Designing a minibinder against a HAD family hydrolase

The surface this binder covers, on a HAD family hydrolase from Erysipelotrichales, has three parts: a helix bearing exposed phenylalanines, a strand with backbone groups available for pairing, and a loop leading into another helix, where polar and aromatic side chains mix. The binder is an 89-residue miniprotein. All structures here are models, and every gain, loss or tie in binding is computed rather than measured.

Target sequence: MKILISDLDGTIYRNKNVLAPDLKKLNEFIVENMLVIATGRNEFSFSFFTNQFDLSYSYVILCNGALIKDKNHQTIIQHSFNKIDDILQIFKIIDQFQKYQISVSLSFEDGILNFPKYQSKFYEQIKTNLNYGVIGIAIEIVNCSIAVVDKLYQQLPKDLSFCVERNNQYIDIIPKGISKKSAIIELMNKYNFNKNDIYMIGDYYNDLSMFEINDNSFIINNDIEELNNSAKYVVDSICDCIDIINNENNIKK

Starting binder: SIRELLEERYPDVVDVEVEDGDDDIEIVFRIPKTMTISEFRRIVRDILEEVLDERPDVDNVAYQAEVRKDPNDPDLAVIYLRVFLYRRR

This is the structural model for those sequences.
């Protein structure tokens, strides 16, 4: 039995679509094997994908590793922020950027609370909601240059009870020590997965940490040589990835 | 109104129910399951602008949202949207 860990956006879901051959191949793969999706999406955003596409999967890693659910939407592992005062420092810094429209989204295990135009008067509501199991925070400076996002990112503290990651116009706040890699390790430990049966596919820099698990790594072909050189295999599609995995299985048999 | 906005701009949005309150508005509507998260965000933005236009005492909003499969139509999803209203100080 093989376990494919796949990023969603830019890997399975490209150009607002999943190619029919890829969808068919993934659904055939999971008959004898496992598919694990690893995404930055929260449950709400991921639900739009699963409503649109009939993709079978075994587990989903959500919120960059802070939440793991099974195929029946049952929570297996959840990591919430545990030091509220650390998080509140972020909002004091955001207050310095109030000339811009700042969107703040709080992710919960089962939903979202979004502030499309964050203001300092919301500070007490943020504080209250952090006690209800927030597993991720996304910050967007709306309609601004990337240089403004860079300035905010540079001012945010990096040594507290959270991690700060960039994703273009978004700044993601993640509980400390949580990543797609750490979530894969948690699944391996919980279900005794053999490291050598794990295969990983991604498309961009945010997937490179997963490739630290083993050498069974795949990258979607792109124009950036650094990315193409980061993985053992360069492929054009999920179909190509699965064909390579199946060929290795046939050799071992 | 929110209903009129949705019916006029978004013909694929159906079965709109709106419950107006003093401090929040609860909106339930159905969308095609093919609707993307980007399309949903556009709809929400328009709803929030309509709320602010209709309620001059409100200067900001926040929202909670859920999406579920429609139990009666496999081609639809149900959006449960709750808009919180914040008055001017």
């Amino acid at each position: 039995m093989k376990i494919l860990i796949s990023d969603l956006d830019g890997t399975i879901y490209r150009n607002k679509n999943v190619l029919a051959p890829d969808l068919k191949k993934l659904n055939e793969f999971i008959v004898e094997n496992m598919l694990v999706i690893a995404t930055g999406r929260n449950e709400f955003s991921f639900s739009f994908f699963t409503n649109q596409f009939d993709l079978s999967y075994s587990y989903v890693i959500l919120c960059n590793g802070a939440l793991i659910k099974d195929k029946n939407h049952q929570t297996i592992i959840q990591h919430s922020f545990n030091k509220i005062d650390d998080i509140l420092q972020i909002f004091k810094i955001i207050d310095q950027f109030q000339k811009y429209q700042i969107s703040v989204s709080l992710s919960f295990e089962d939903g979202i609370l979004n502030f499309p135009k964050y203001q300092s008067k919301f500070y007490e509501q943020i504080k209250t909601n952090l006690n209800y199991g927030v597993i991720g925070i996304a910050i967007e400076i709306v309609n601004c240059s990337i240089a403004v996002v860079d300035k905010l990112y540079q001012q945010l503290p990096k040594d507290l009870s959270f991690c700060v990651e960039r994703n273009n116009q978004y700044i993601d706040i993640i509980p400390k020590g949580i990543s797609k890699k750490s979530a894969i390790i948690e699944l391996m430990n919980k279900y005794n997965f053999n490291k050598n049966d794990i295969y990983m596919i991604g498309d961009y820099y945010n997937d490179l940490s997963m490739f630290e698990i083993n050498d069974n790594s795949f990258i979607i072909n792109n124009d950036i040589e650094e990315l193409n050189n980061s993985a053992k295999y360069v492929v054009d599609s999920i179909c190509d990835c699965i064909d390579i995995i199946n060929n290795e299985n046939n050799i071992k048999k | 109104s929110i209903r009129e906005l949705l019916e006029e701009r978004y013909p694929d949005v159906v079965d709109v129910e709106v419950e107006d309150g003093d401090d929040d508005i609860e909106i339930v509507f159905r969308i095609p399951k093919t609707m993307t998260i980007s399309e949903f965000r556009r709809i929400v933005r328009d709803i929030l602008e309509e709320v602010l236009d209709e309620r001059p005492d409100v200067d900001n909003v926040a929202y909670q949202a859920e999406v579920r499969k429609d139990p009666n139509d496999p081609d639809l999803a149900v959006i449960y949207l709750r808009v919180f209203l914040y008055r001017r100080r």

At the start, binder I37 and F40, in helix 2, and V67, in strand 3, rest against target F44 and F48. Binder Y63 pairs its backbone with target N114, while binder D59, N60 and Y86 reach the target's K117–Q125 stretch. Each mutant is made from the best design so far and compared with it.

1. The predicted effect of F40→S, Y63→I and R87→P on binding is detrimental. In helix 2, serine still reaches target F48 but loses the phenylalanine's contact with F44. In strand 3, isoleucine keeps the backbone pairing with target N114 but gives up the tyrosine's additional hydrogen bond and packing there. Position 87 remains peripheral. Either loss could matter, and a new backbone bond from binder A65 to target I112 evidently does not compensate. The starting design stays.

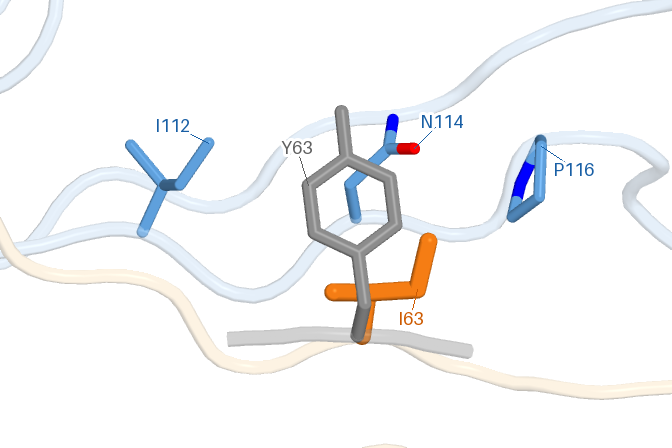
Y63→I beside target I112, N114 and P116, with the old side chain in gray, the new one in orange and target residues in blue. Here and below, any dashes link polar atoms that lie close in one sampled model; the text follows the consensus of the predictions, so the two can differ.

2. I'd call T36→Q, A62→F and R87→D a predicted loser for binding. Binder A62, in strand 3, sits against target F115; phenylalanine instead lies along D110–L113, and the binder moves. The loop residue Q36 finds a hydrogen bond to target Y13, and D87 makes no lasting contact. Meanwhile, binder N60 loses its bond to the target K117 backbone. The ring may be too large for alanine's place, though three simultaneous changes leave the cause open.

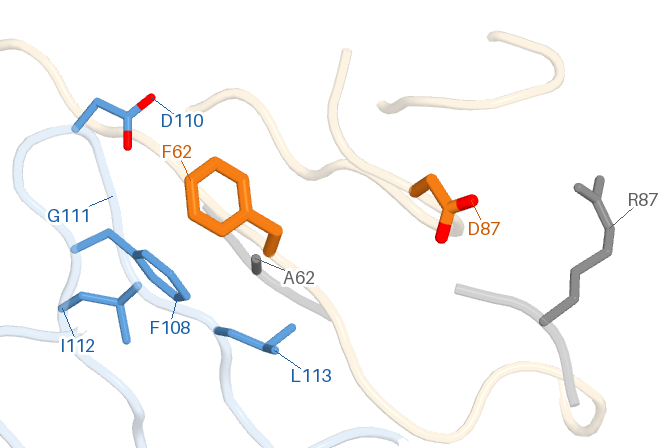
A62→F and R87→D, with the old binder overlaid on the new pose, near target F108 and D110–L113.

3. The modelled affinity of the N60→E, Y63→S and A77→T mutant comes out far behind. Binder N60, in strand 3, hydrogen-bonds to the target's K117 backbone and to Q119; glutamate keeps only the contact with F122. An amide can donate hydrogen bonds and a carboxylate cannot, which may explain the loss. Serine at 63 retains the backbone pairing but not the packing against target N114 and P116. T77, like alanine, only grazes target N51.

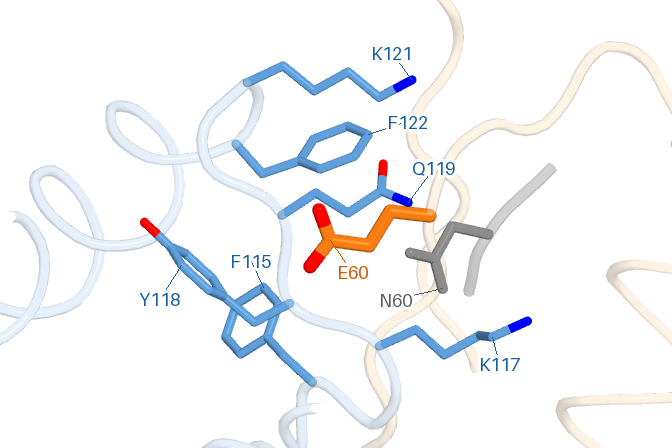
N60→E among target F115, K117, Y118, Q119, K121 and F122.

4. For E66→D, the computed verdict is neutral for binding. This strand 3 glutamate only brushes target F44 and D110, and the shorter aspartate brushes F44 alone. Shortening a side chain that contributes so little seems to cost little. The starting design remains the best so far.

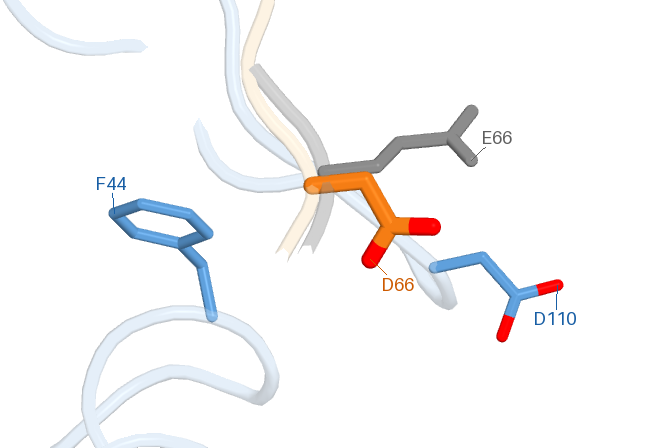
E66→D near target F44 and D110.

5. Together, I31→V, V61→T and A62→W strongly disfavor binding in the model. Tryptophan leaves alanine's place by target F115 and spreads over F108 and D110–L113. The binder is displaced, losing the salt bridge from its D59 to target K121 and the bond from its N60 to the target K117 backbone. T61 now pairs with the target N114 backbone, while position 31, in strand 2, stays marginal. As with phenylalanine, bulk at 62 is a plausible but unisolated cause.

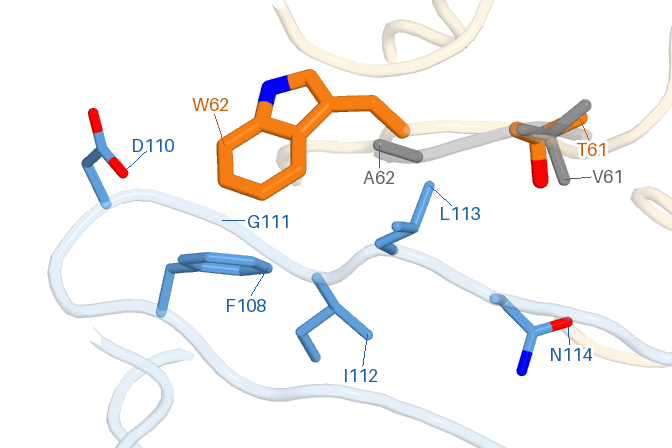
A62→W and V61→T, with the old binder overlaid on the new pose, beside target F108 and D110–N114.

6. Under A62→D, predicted affinity for the target goes down sharply. The contact with target F115 disappears, aspartate hydrogen-bonds to Q119, and the binder adopts a different pose. Here position 62 is tested alone. Aspartate is not large, so the likely difficulty is the cost of burying a charge beside an aromatic ring.

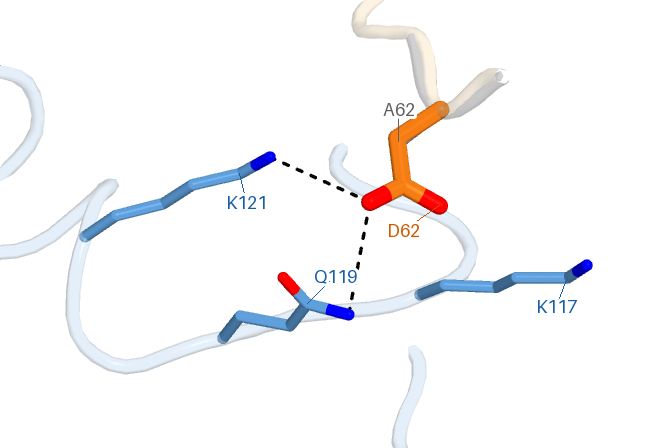
A62→D, with the old binder overlaid on the new pose, near target K117, Q119 and K121.

7. The computed effect of M35→Q, T36→I and E66→I is neutral. In the loop before helix 2, Q35 gives up methionine's faint contact with target F48, while I36 settles against F48 and N51. I66 meets target D110, and binder R68 forms a salt bridge to it, but binder I37 loses touch with target F44. Gains and losses may simply cancel, and nothing is carried forward.

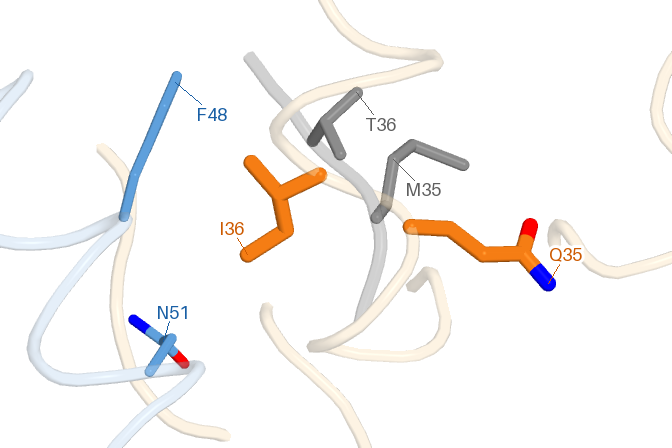
T36→I and M35→Q, with the old binder overlaid on the new pose, by target F48 and N51.

8. I'd call F40→I, A62→L and E66→I a loser by a wide predicted margin. Isoleucine at 40 still touches target F44 and F48, and position 66 hardly engages. Leucine at 62 trades target F115 for I112 and L113, while binder F84 loses its contact with L113. Crowding at 62 would fit the earlier mutants, although the missing ring at 40 may also contribute.

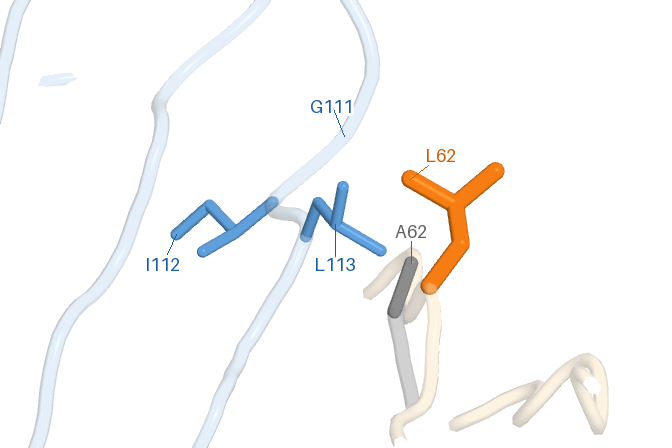
A62→L, with the old binder overlaid on the new pose, against target G111, I112 and L113.

9. The predicted affinity of the I37→E mutant comes out ahead. Isoleucine in helix 2 lay against target F44 and F48. Glutamate keeps the F48 contact and hydrogen-bonds to S45. It probably suits this edge of the aromatic patch because its methylenes can cover a ring while its carboxylate accepts a bond from a hydroxyl. Binder A65 also pairs with the target I112 backbone, though binder E66 now sits near the like-charged target D110. This becomes the best design so far.

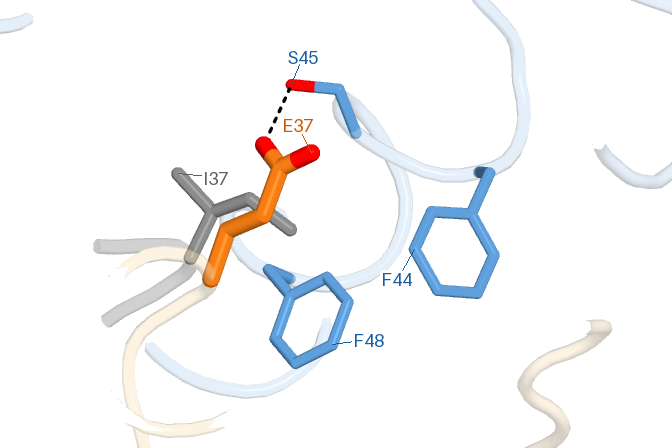
I37→E next to target F44, S45 and F48.

10. For A62→S, V67→Q and Y86→L, the modelled verdict is stabilizing for binding. Serine, small and uncharged, keeps alanine's contact with target F115, adds F122 and hydrogen-bonds to Q125. Glutamine at 67 preserves valine's contacts with target F44 and F48, reaches S47, and bonds to N51 and the F44 backbone. In strand 4, leucine surrenders tyrosine's bond to target Q125 but nestles against Q119, K121 and F122. Serine thus appears to take over a job from tyrosine. No substitution can be credited alone, and all three join E37 in the best design so far.

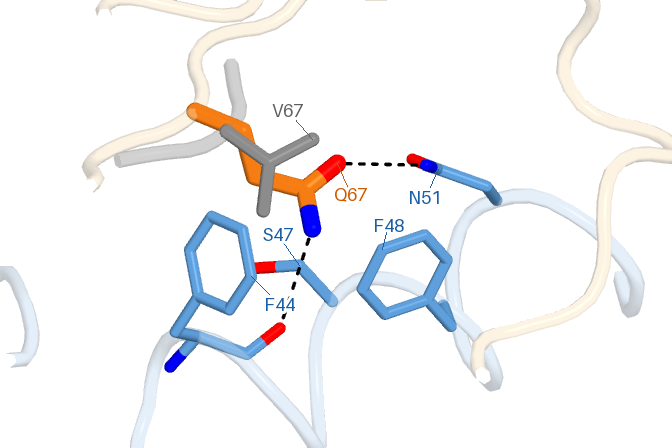
V67→Q with target F44, S47, F48 and N51.

11. E66→K has a neutral predicted influence on binding. Glutamate only skims target F44, D110 and G111, whereas lysine forms a salt bridge with D110; binder Q64 loses its contact with target L113. An ion pair at the rim may earn little because water already solvates both charges. E66 stays.

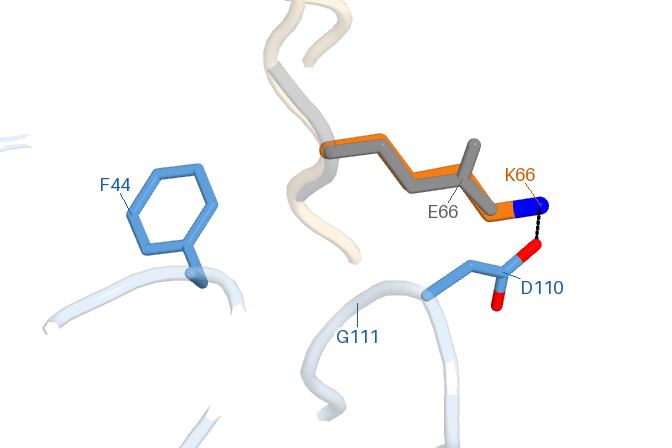
E66→K near target F44, D110 and G111.

12. Under E66→R, expected affinity holds steady. Arginine also replaces glutamate's glancing contacts with a salt bridge to target D110, this time with no loss elsewhere. That makes the lost Q64 contact a less likely explanation for lysine's result, and suggests that the bridge itself adds little. Arginine is not kept.

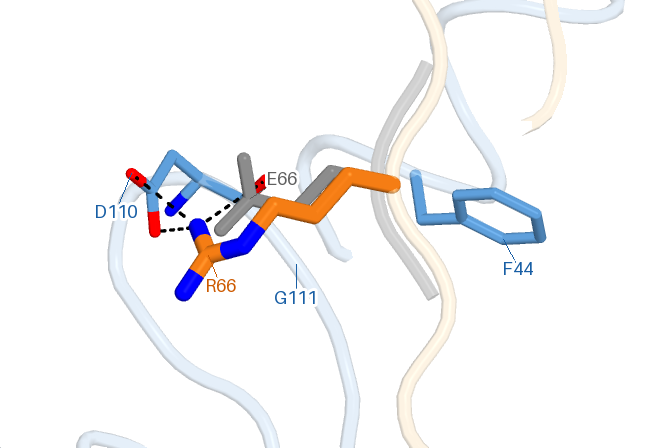
E66→R near target F44, D110 and G111.

13. The modelled effect of A77→P on binding is neutral. Alanine in strand 4 scarcely reaches target N51, and proline makes fuller contact with it. Binder E66 also comes close to target D110 again. The added contact may be too small to matter, and A77 stays.

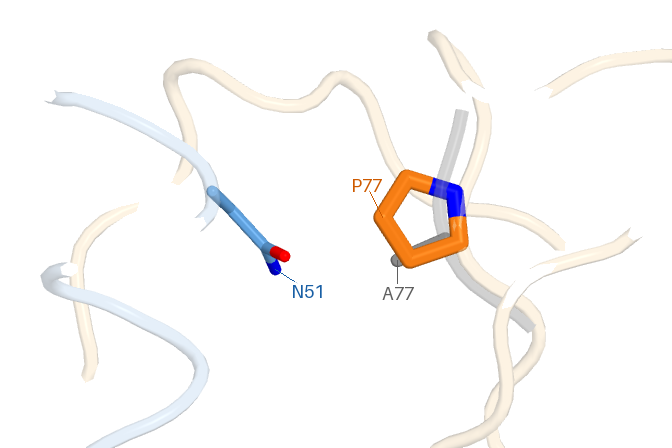
A77→P beside target N51.

14. I'd call F40→T, Y63→R and A65→E a loser in the prediction. Threonine, like serine earlier, keeps target F48 but loses F44. Arginine preserves the hydrogen bonds to target N114 but not tyrosine's contact with P116. Glutamate at 65, in strand 3, retains alanine's contacts with target F44 and I112, though it brings charge to a nonpolar spot. Binder Q64 also loses target L113. The cause cannot be assigned to one substitution, and none is kept.

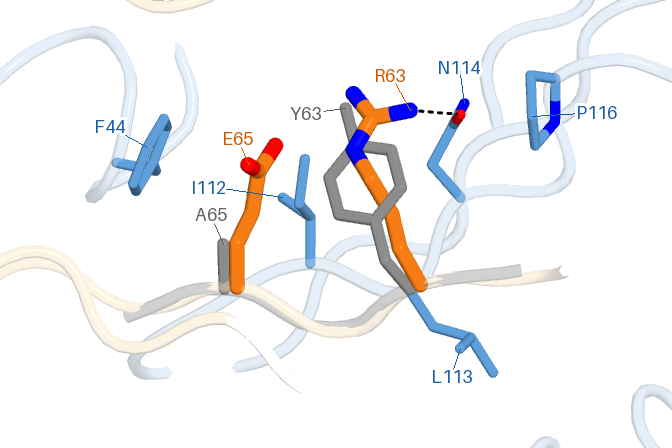
Y63→R and A65→E with target F44, I112, L113, N114 and P116.

The best design overall is mutant 10, carrying I37→E, A62→S, V67→Q and Y86→L. It is predicted to bind far better than the start, with a confidently modelled interface.

Final binder: SIRELLEERYPDVVDVEVEDGDDDIEIVFRIPKTMTESEFRRIVRDILEEVLDERPDVDNVSYQAEQRKDPNDPDLAVIYLRVFLLRRR

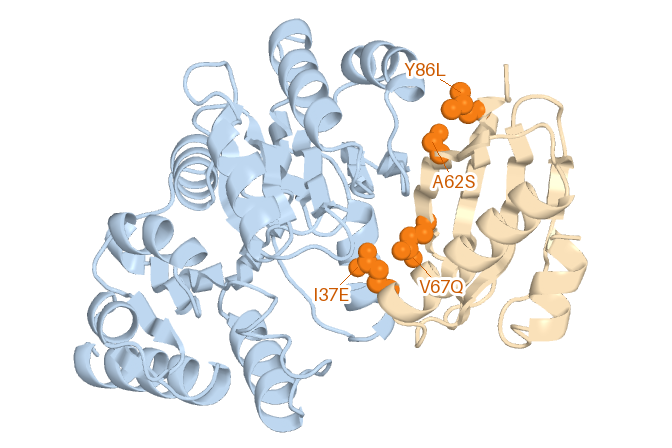
The final complex, with the target in pale blue, the binder in pale orange and side chains that differ from the start as orange spheres.

What does this target want from a binder? Over target F44 and F48, the predictions favor an aromatic at binder position 40, flanked by side chains with nonpolar stems and polar tips: E37 for target S45 and Q67 for target N51. Along the target strand, they favor backbone pairing from binder 63 and 65 to N114 and I112, with tyrosine at 63 also covering P116. Toward target K117–Q125, they favor an amide at binder 60, a small uncharged residue at 62 and, alongside serine there, leucine at 86.

The predictions argue against aspartate at 62 directly. Bulky residues there, and replacements of F40, N60 or Y63, also look best avoided, though these were tested only in combination. Binder positions 66 and 77 appear tolerant, and a salt bridge from 66 to target D110 brings no clear predicted gain.